Target, the copper-sensing transcriptional repressor CsoR from Chloroflexota: MAKRSSKVSRGSVRGALLRSAPAPQVQVYLTPEQERALDARLARIEGHLAAVRRMLAEHQDCNSLLVQLAAVKAALNQAIITLLESHMDACIIACAMDEDSRAALEGLKEAMAIVLRKT

Starting design, a 93-residue minibinder: SSEEERIAIYKEMADFAEGLAGAVLDPEAKEANEQAAKVLRILASLTPEEFAKHRGELQALYIKAAKKAVRRMVETQKFDREDLERVIRRFEN

Co-folded model of the target and the binder:
Amino acid sequence: MAKRSSKVSRGSVRGALLRSAPAPQVQVYLTPEQERALDARLARIEGHLAAVRRMLAEHQDCNSLLVQLAAVKAALNQAIITLLESHMDACIIACAMDEDSRAALEGLKEAMAIVLRKT
Amino acid sequence: SSEEERIAIYKEMADFAEGLAGAVLDPEAKEANEQAAKVLRILASLTPEEFAKHRGELQALYIKAAKKAVRRMVETQKFDREDLERVIRRFEN
Repeated sequence: MAKRSSKVSRGSVRGALLRSAPAPQVQVYLTPEQERALDARLARIEGHLAAVRRMLAEHQDCNSLLVQLAAVKAALNQAIITLLESHMDACIIACAMDEDSRAALEGLKEAMAIVLRKT
Repeated sequence: SSEEERIAIYKEMADFAEGLAGAVLDPEAKEANEQAAKVLRILASLTPEEFAKHRGELQALYIKAAKKAVRRMVETQKFDREDLERVIRRFEN
């Protein structure tokens, strides 16, 4: 009998079935170092957006704003790529160790669907 | 068995990569997805002894191709959107 999933107790183990409750953290694909690196990227993006808002308030020209917004979009795309790459690493590790390989594959498929459906 | 499940997973991943190759319009993303699928099908074809011997090298080749494919797909966003949706829905179940 498998008992590893019992840690996802408290009625939120099936987050999709309990939409009013927060989904529990089922899996972490980031090492602490990867998490810190991603957080630093996100903090940089926040600062960049704040600067763009300041440029707007200072009435800087539209082309200057568009250049900055394009850079912010590119930075966000890199964060998305990094997170997806972490998912791929985790899937390969799980398959190599005969751990929960099906769950890792399903997580990667869901992540790809999220990212690729968005334009 | 766990070997049979592993082989099924590699085949499913290859089917997904081939589906994406069919839906992407960017030639580099298409080629990278095709390369990823080829490596996955090799991984799925190995005997247990061959897998134990070659898995590290082949898994590294897969991840290199897959990361290139993802990077190109996210950066270019060039898809036949109906084909992409078909691919994603087929593999969500």

The site was mostly helical, with nonpolar target residues such as I81, M88, I92, L105, M112 and L116 interspersed with charged ones such as D89, R102 and R117. The binder met it with helices 1, 3 and 4. All structures here were predicted, and the binding outcomes were computed from them, not measured. Each candidate was compared with the baseline, the best design up to that point.

## Candidate 1: positions 75 and 81

With E75→D and R81→L in place, the binder was predicted to underperform the baseline. On helix 3, E75 had hydrogen-bonded to target Q78 and rested against I81, both of which the shorter aspartate hardly reached. On helix 4, leucine could not replace the hydrogen bond from R81 to the backbone of target L116. Either loss may have mattered.

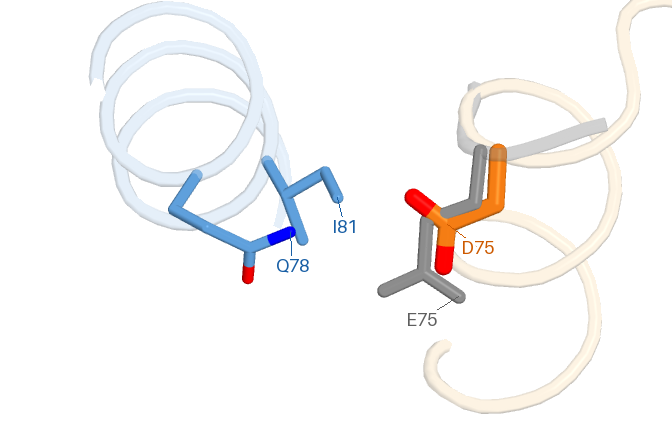
E75→D beside target Q78 and I81, with the old side chain in gray, the new one in orange and target residues in blue. Only one of the repeated predictions is pictured each time, with dashes for its possible hydrogen bonds; a bond that most other predictions lack is treated as absent in the text.

## Candidate 2: positions 17 and 88

Checked in silico, A17→Y with I88→F looked like an upgrade. On helix 4, I88 had met target A113 and R117; the larger ring kept both and added nonpolar M112 and L116. On helix 1, Y17 grazed target M88, L108 and M112, where alanine had made no steady contact, and binder I9 gained target C95. Fuller hydrophobic packing probably helped, though neither swap was isolated. Both entered the baseline.

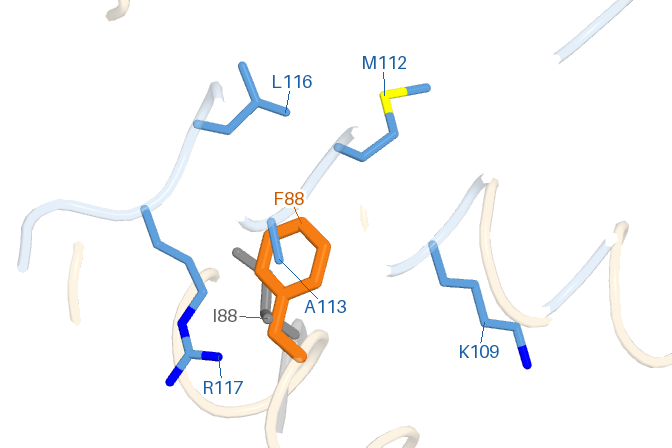
I88→F with target M112, A113, L116 and R117.

## Candidate 3: positions 9 and 62

The I9→F, Y62→F mutant was computationally classed as affinity-reducing. On helix 1, F9 kept target R102 and L105 but exchanged C95 and S101 for E106. On helix 3, residue 62 left target I92 for L105 and L108. The binder shifted, forming some new contacts but losing others, including the salt bridge from its E12 to target R102. The ring at 9 may have been too bulky for the original fit.

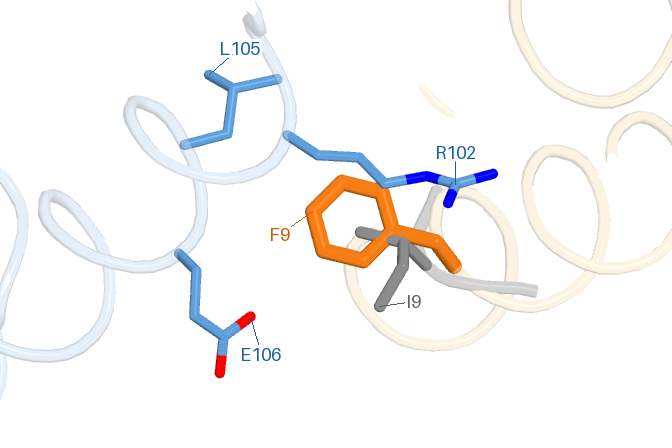
I9→F near target R102, L105 and E106, with the old binder laid onto the new pose.

## Candidate 4: positions 5 and 20

The prediction flagged E5→D with L20→N as a possible affinity loss. Both lay on helix 1. Aspartate kept the charge of E5 but lost its salt bridge to target R102, probably for lack of reach. L20 had brushed target M112 and L116, whereas polar N20 brushed only M112. Binder I9, M13 and F88 also lost some packing.

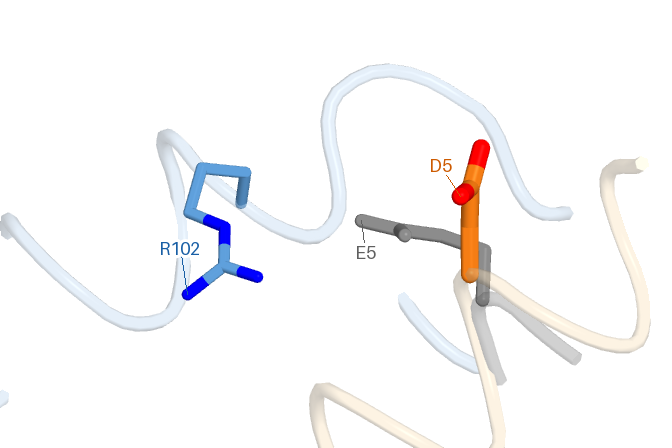
E5→D beside target R102.

## Candidate 5: position 63

Following I63→L, the complex was predicted to be more stable. This helix 3 residue lay against target M88 and I92 both before and after, so the contacts did not explain the gain. Leucine branches farther from the backbone and generally suits helices better, which may have contributed. The swap was carried forward.

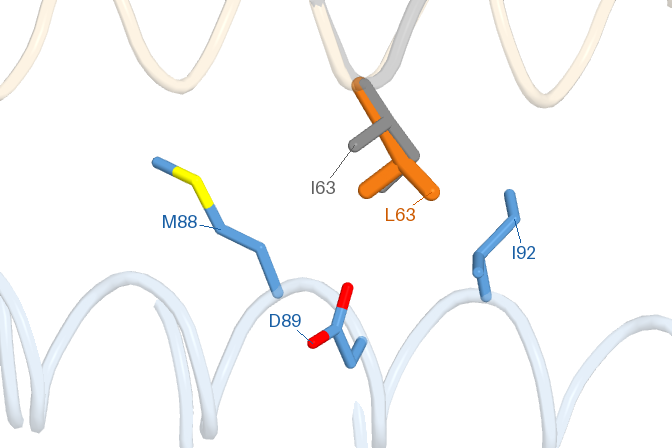
I63→L with target M88, D89 and I92.

## Candidate 6: positions 59 and 91

With Q59→V and F91→L in place, the modelled binder appeared to match the baseline. Residue 59 on helix 3 still touched target I92, and residue 91 on helix 4 still touched target K109. Smaller aliphatic side chains seemed sufficient for these contacts, but neither swap was kept.

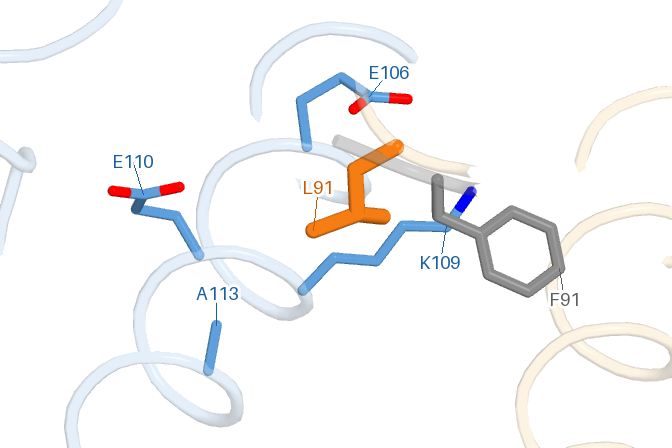
F91→L near target E106, K109, E110 and A113, with the old binder laid onto the new pose.

## Candidate 7: positions 17 and 74

In silico, Y17→V with V74→L looked like a downgrade. Valine at 17 lost the tyrosine's light contacts. On helix 3, L74 kept target I81 but traded N77 for V115 and L116. Elsewhere, binder A66 parted from target M88, and binder E75 lost its hydrogen bond. The cost could have come from the smaller residue at 17, the rearranged packing at 74, or both.

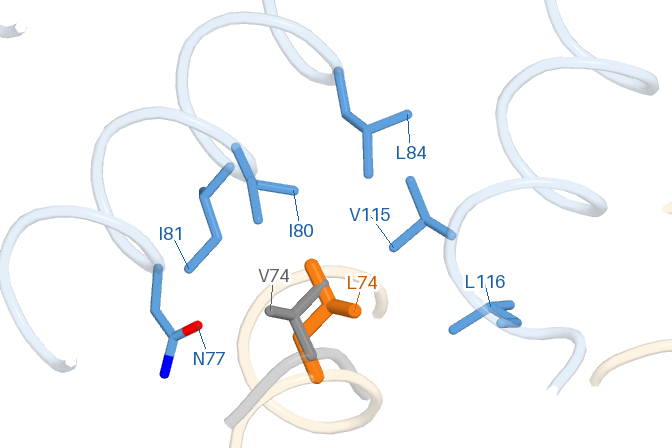
V74→L with target N77, I81, V115 and L116.

## Candidate 8: positions 66 and 81

The computed classification for A66→M with R81→Y was affinity-reducing. On helix 3, methionine touched target M88 just as alanine had, adding bulk without a new partner, while binder L63 lost target I92. R81 had hydrogen-bonded to the backbone of target L116 and T119, whereas tyrosine only leaned on K118. Arginine's long reach and hydrogen-bond donors probably suited that backbone better.

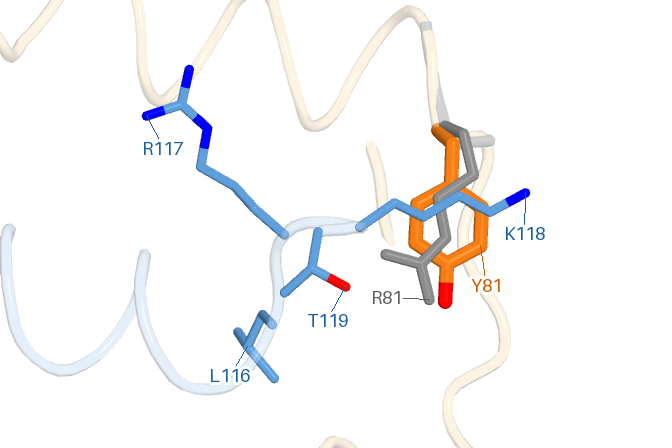
R81→Y with target L116, R117, K118 and T119.

## Candidate 9: positions 66 and 92

Modelling flagged a possible affinity loss for A66→F with E92→Y. F66 extended beyond target M88 to L108 and M112, but binder V70 lost its own contact with M88, suggesting crowding. In the binder's terminal loop, Y92 gave up a salt bridge to target R117 for a hydrogen bond to E110 and packing against E110 and A113. These additions apparently did not repay the losses.

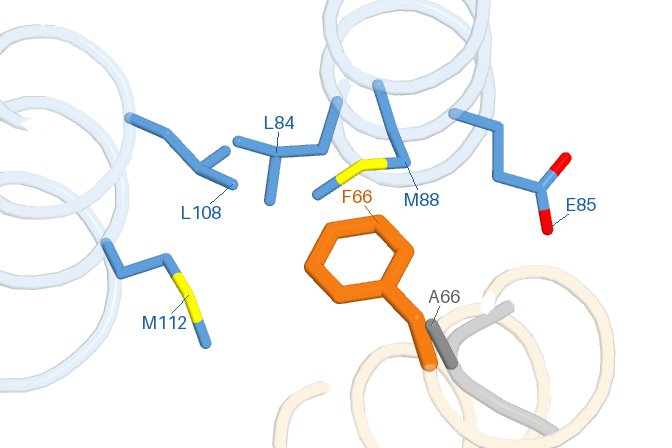
A66→F with target M88, L108 and M112.

## Candidate 10: positions 13 and 71

After M13→F and R71→W, the complex was predicted to be less stable. On helix 1, F13 retained target C91 and L105 and added C95 and L108. On helix 3, W71 lay against target Q78 and I81 but lacked arginine's hydrogen bond to Q78 and salt bridge to target E85. The polar losses may have outweighed the extra packing, though F13 could also have fitted poorly.

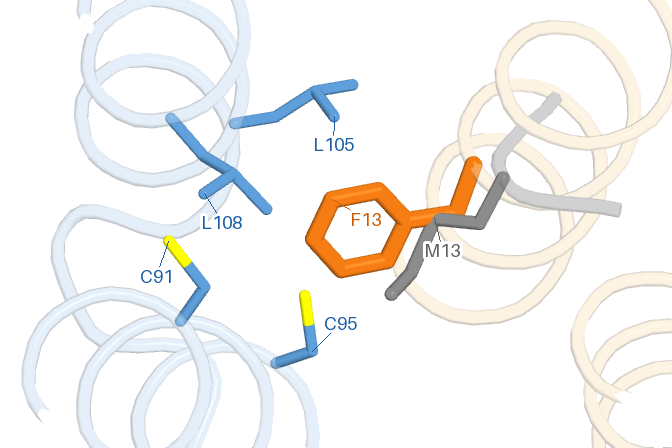
M13→F with target C91, C95, L105 and L108.

## Candidate 11: positions 88 and 93

Carrying F88→S and N93→I, the binder was expected to fall short of the baseline. Small, polar serine abandoned target M112, A113 and L116 and scarcely reached R117, which also lost its salt bridge with binder E85. Terminal residue 93, previously without a steady partner, now met target K109 and A113 and made a backbone hydrogen bond with R117. Removing the ring was the likelier cause.

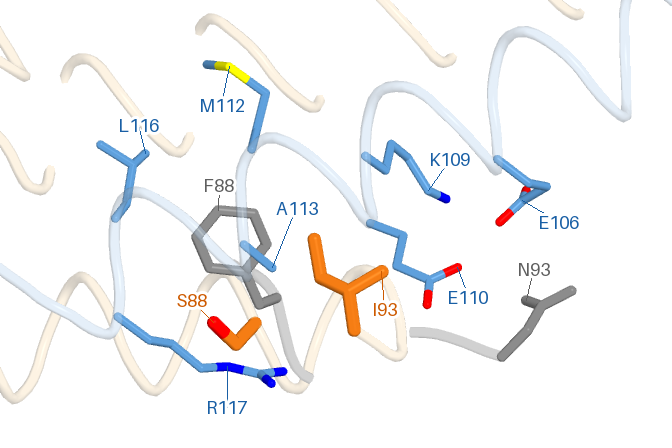
F88→S and N93→I with target K109, M112, A113, L116 and R117.

## Candidate 12: positions 2 and 20

Checked computationally, S2→A with L20→F looked like a wash. Both helix 1 swaps firmed up marginal contacts, A2 with target D98 and F20 with target M112 and L116. Binder R6 also gained a salt bridge to D98. However, binder L84 lost target L116, so packing may have been partly redistributed. The baseline stood.

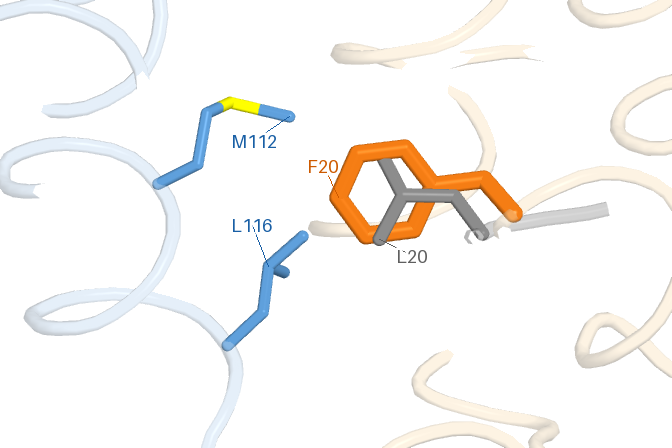
L20→F beside target M112 and L116.

## Candidate 13: positions 66 and 75

The A66→L, E75→Q mutant was predicted to be affinity-reducing. L66 still met target M88, but binder V70 lost target M112, again hinting that bulk at 66 disturbed its neighbours. Q75 only skimmed target Q78 and I81, and the hydrogen bonds to Q78 from binder positions 71 and 75 disappeared.

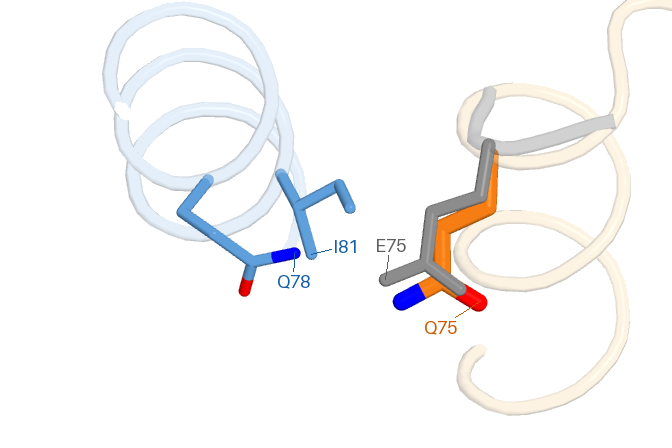
E75→Q beside target Q78 and I81.

## Candidate 14: position 74

V74→H was flagged as possibly making no difference to predicted affinity. Histidine lay against target N77 and I81, as valine had. Binder L84 lost target L116, and binder E75 lost its hydrogen bond to target Q78, suggesting that neither contact was essential. The swap was not retained.

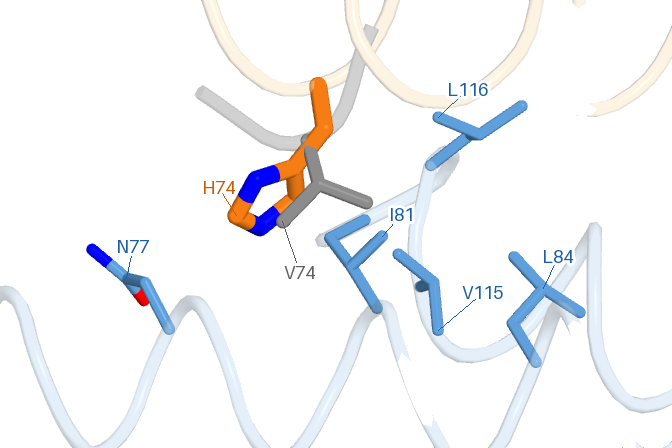
V74→H with target N77, I81, L84, V115 and L116.

## Candidate 15: positions 55 and 75

Following R55→Q and E75→L, both on helix 3, the modelled complex was more stable. Residue 55 only grazed target A96 in either form. L75 gave up the hydrogen bond to target Q78, kept I81 and gained N77, while binder R6 formed a salt bridge with target D98. Leucine plausibly suited nonpolar I81, which aspartate and glutamine had hardly reached, but removing the charge at 55 may also have helped. Both swaps joined the baseline.

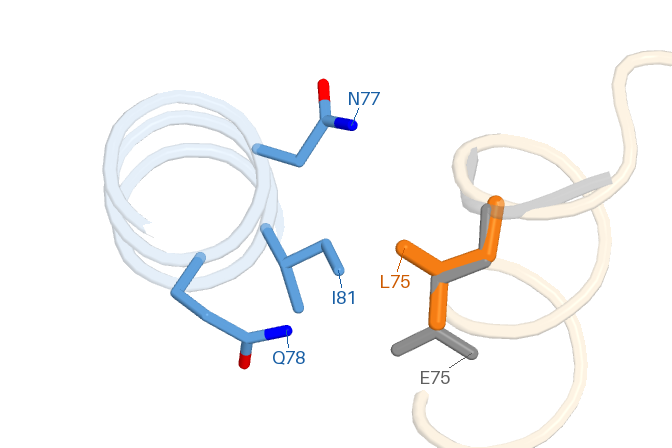
E75→L with target N77, Q78 and I81.

## Candidate 16: position 85

With E85→K in place, the binder was predicted to match the baseline. Reversing this helix 4 charge removed the salt bridge to target R117 and left lysine without a steady partner. Binder R90 paired with target E106, and binder F91 gained target E110 and A113, perhaps compensating. The baseline was unchanged.

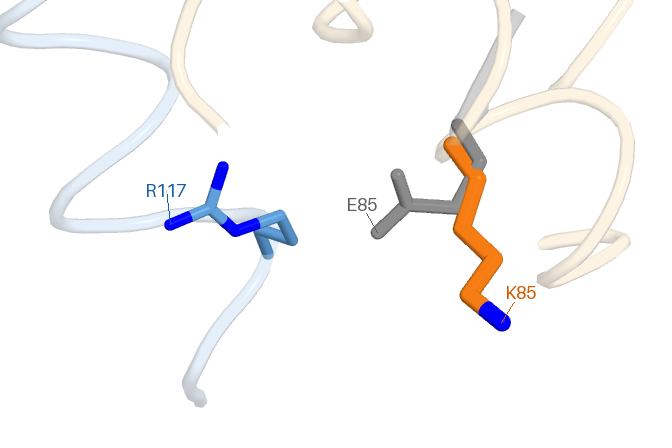
E85→K beside target R117.

## Candidate 17: positions 2 and 85

In silico, S2→N with E85→D came out about even. N2 added a hydrogen bond to the existing contact with target D98, and D85 preserved the salt bridge to target R117. Binder R90 and F91 gained the same contacts as in the previous candidate. The contacts did not explain the lack of improvement, and neither swap was kept.

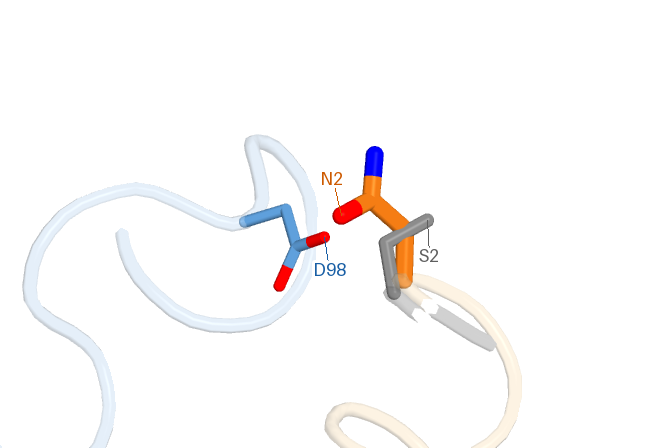
S2→N beside target D98.

## The resulting design

Candidate 15 was the best overall and was predicted to bind far better than the start. It carried A17→Y, R55→Q, I63→L, E75→L and I88→F.

Its sequence: SSEEERIAIYKEMADFYEGLAGAVLDPEAKEANEQAAKVLRILASLTPEEFAKHQGELQALYLKAAKKAVRRMVLTQKFDREDLERVFRRFEN

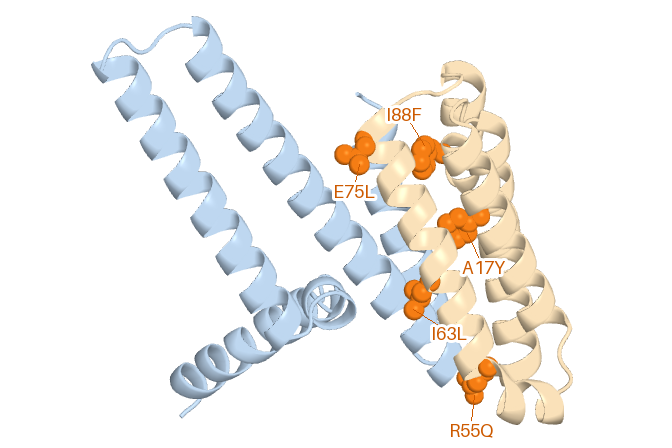
The whole complex, with the target in pale blue, the binder in pale orange and side chains that differ from the start as orange spheres.

## What the predictions favored

The predictions favored a broad hydrophobic face across three binder helices. On helix 4, this meant an aromatic ring at 88 against target M112, A113, L116 and R117. On helix 3, it meant leucine at 63 against target M88 and I92, leucine at 75 beside target N77 and I81, and a small alanine at 66 near binder V70. On helix 1, I9 and M13 covered target L105, F16 met target M112, and Y17 made light contact. Only I63→L earned its gain alone; the other retained swaps were supported as pairs.

Around that face, the favored designs kept long charged side chains: E5 and E12 for target R102, K67 for target D89, R71 for target Q78, R81 for the backbone of target L116, and E92 for target R117. Binder positions 2, 59, 85 and 91 tolerated the swaps tried, as did 20 with phenylalanine and 74 with histidine.

The predictions argued against bulk at 66, a small polar residue at 88, phenylalanine at 9 or 13, a shorter acid at 5, and replacing the arginines at 71 and 81, although each warning came from paired swaps. New contacts alone were a poor guide, since several candidates gained them while losing established ones and ranked lower.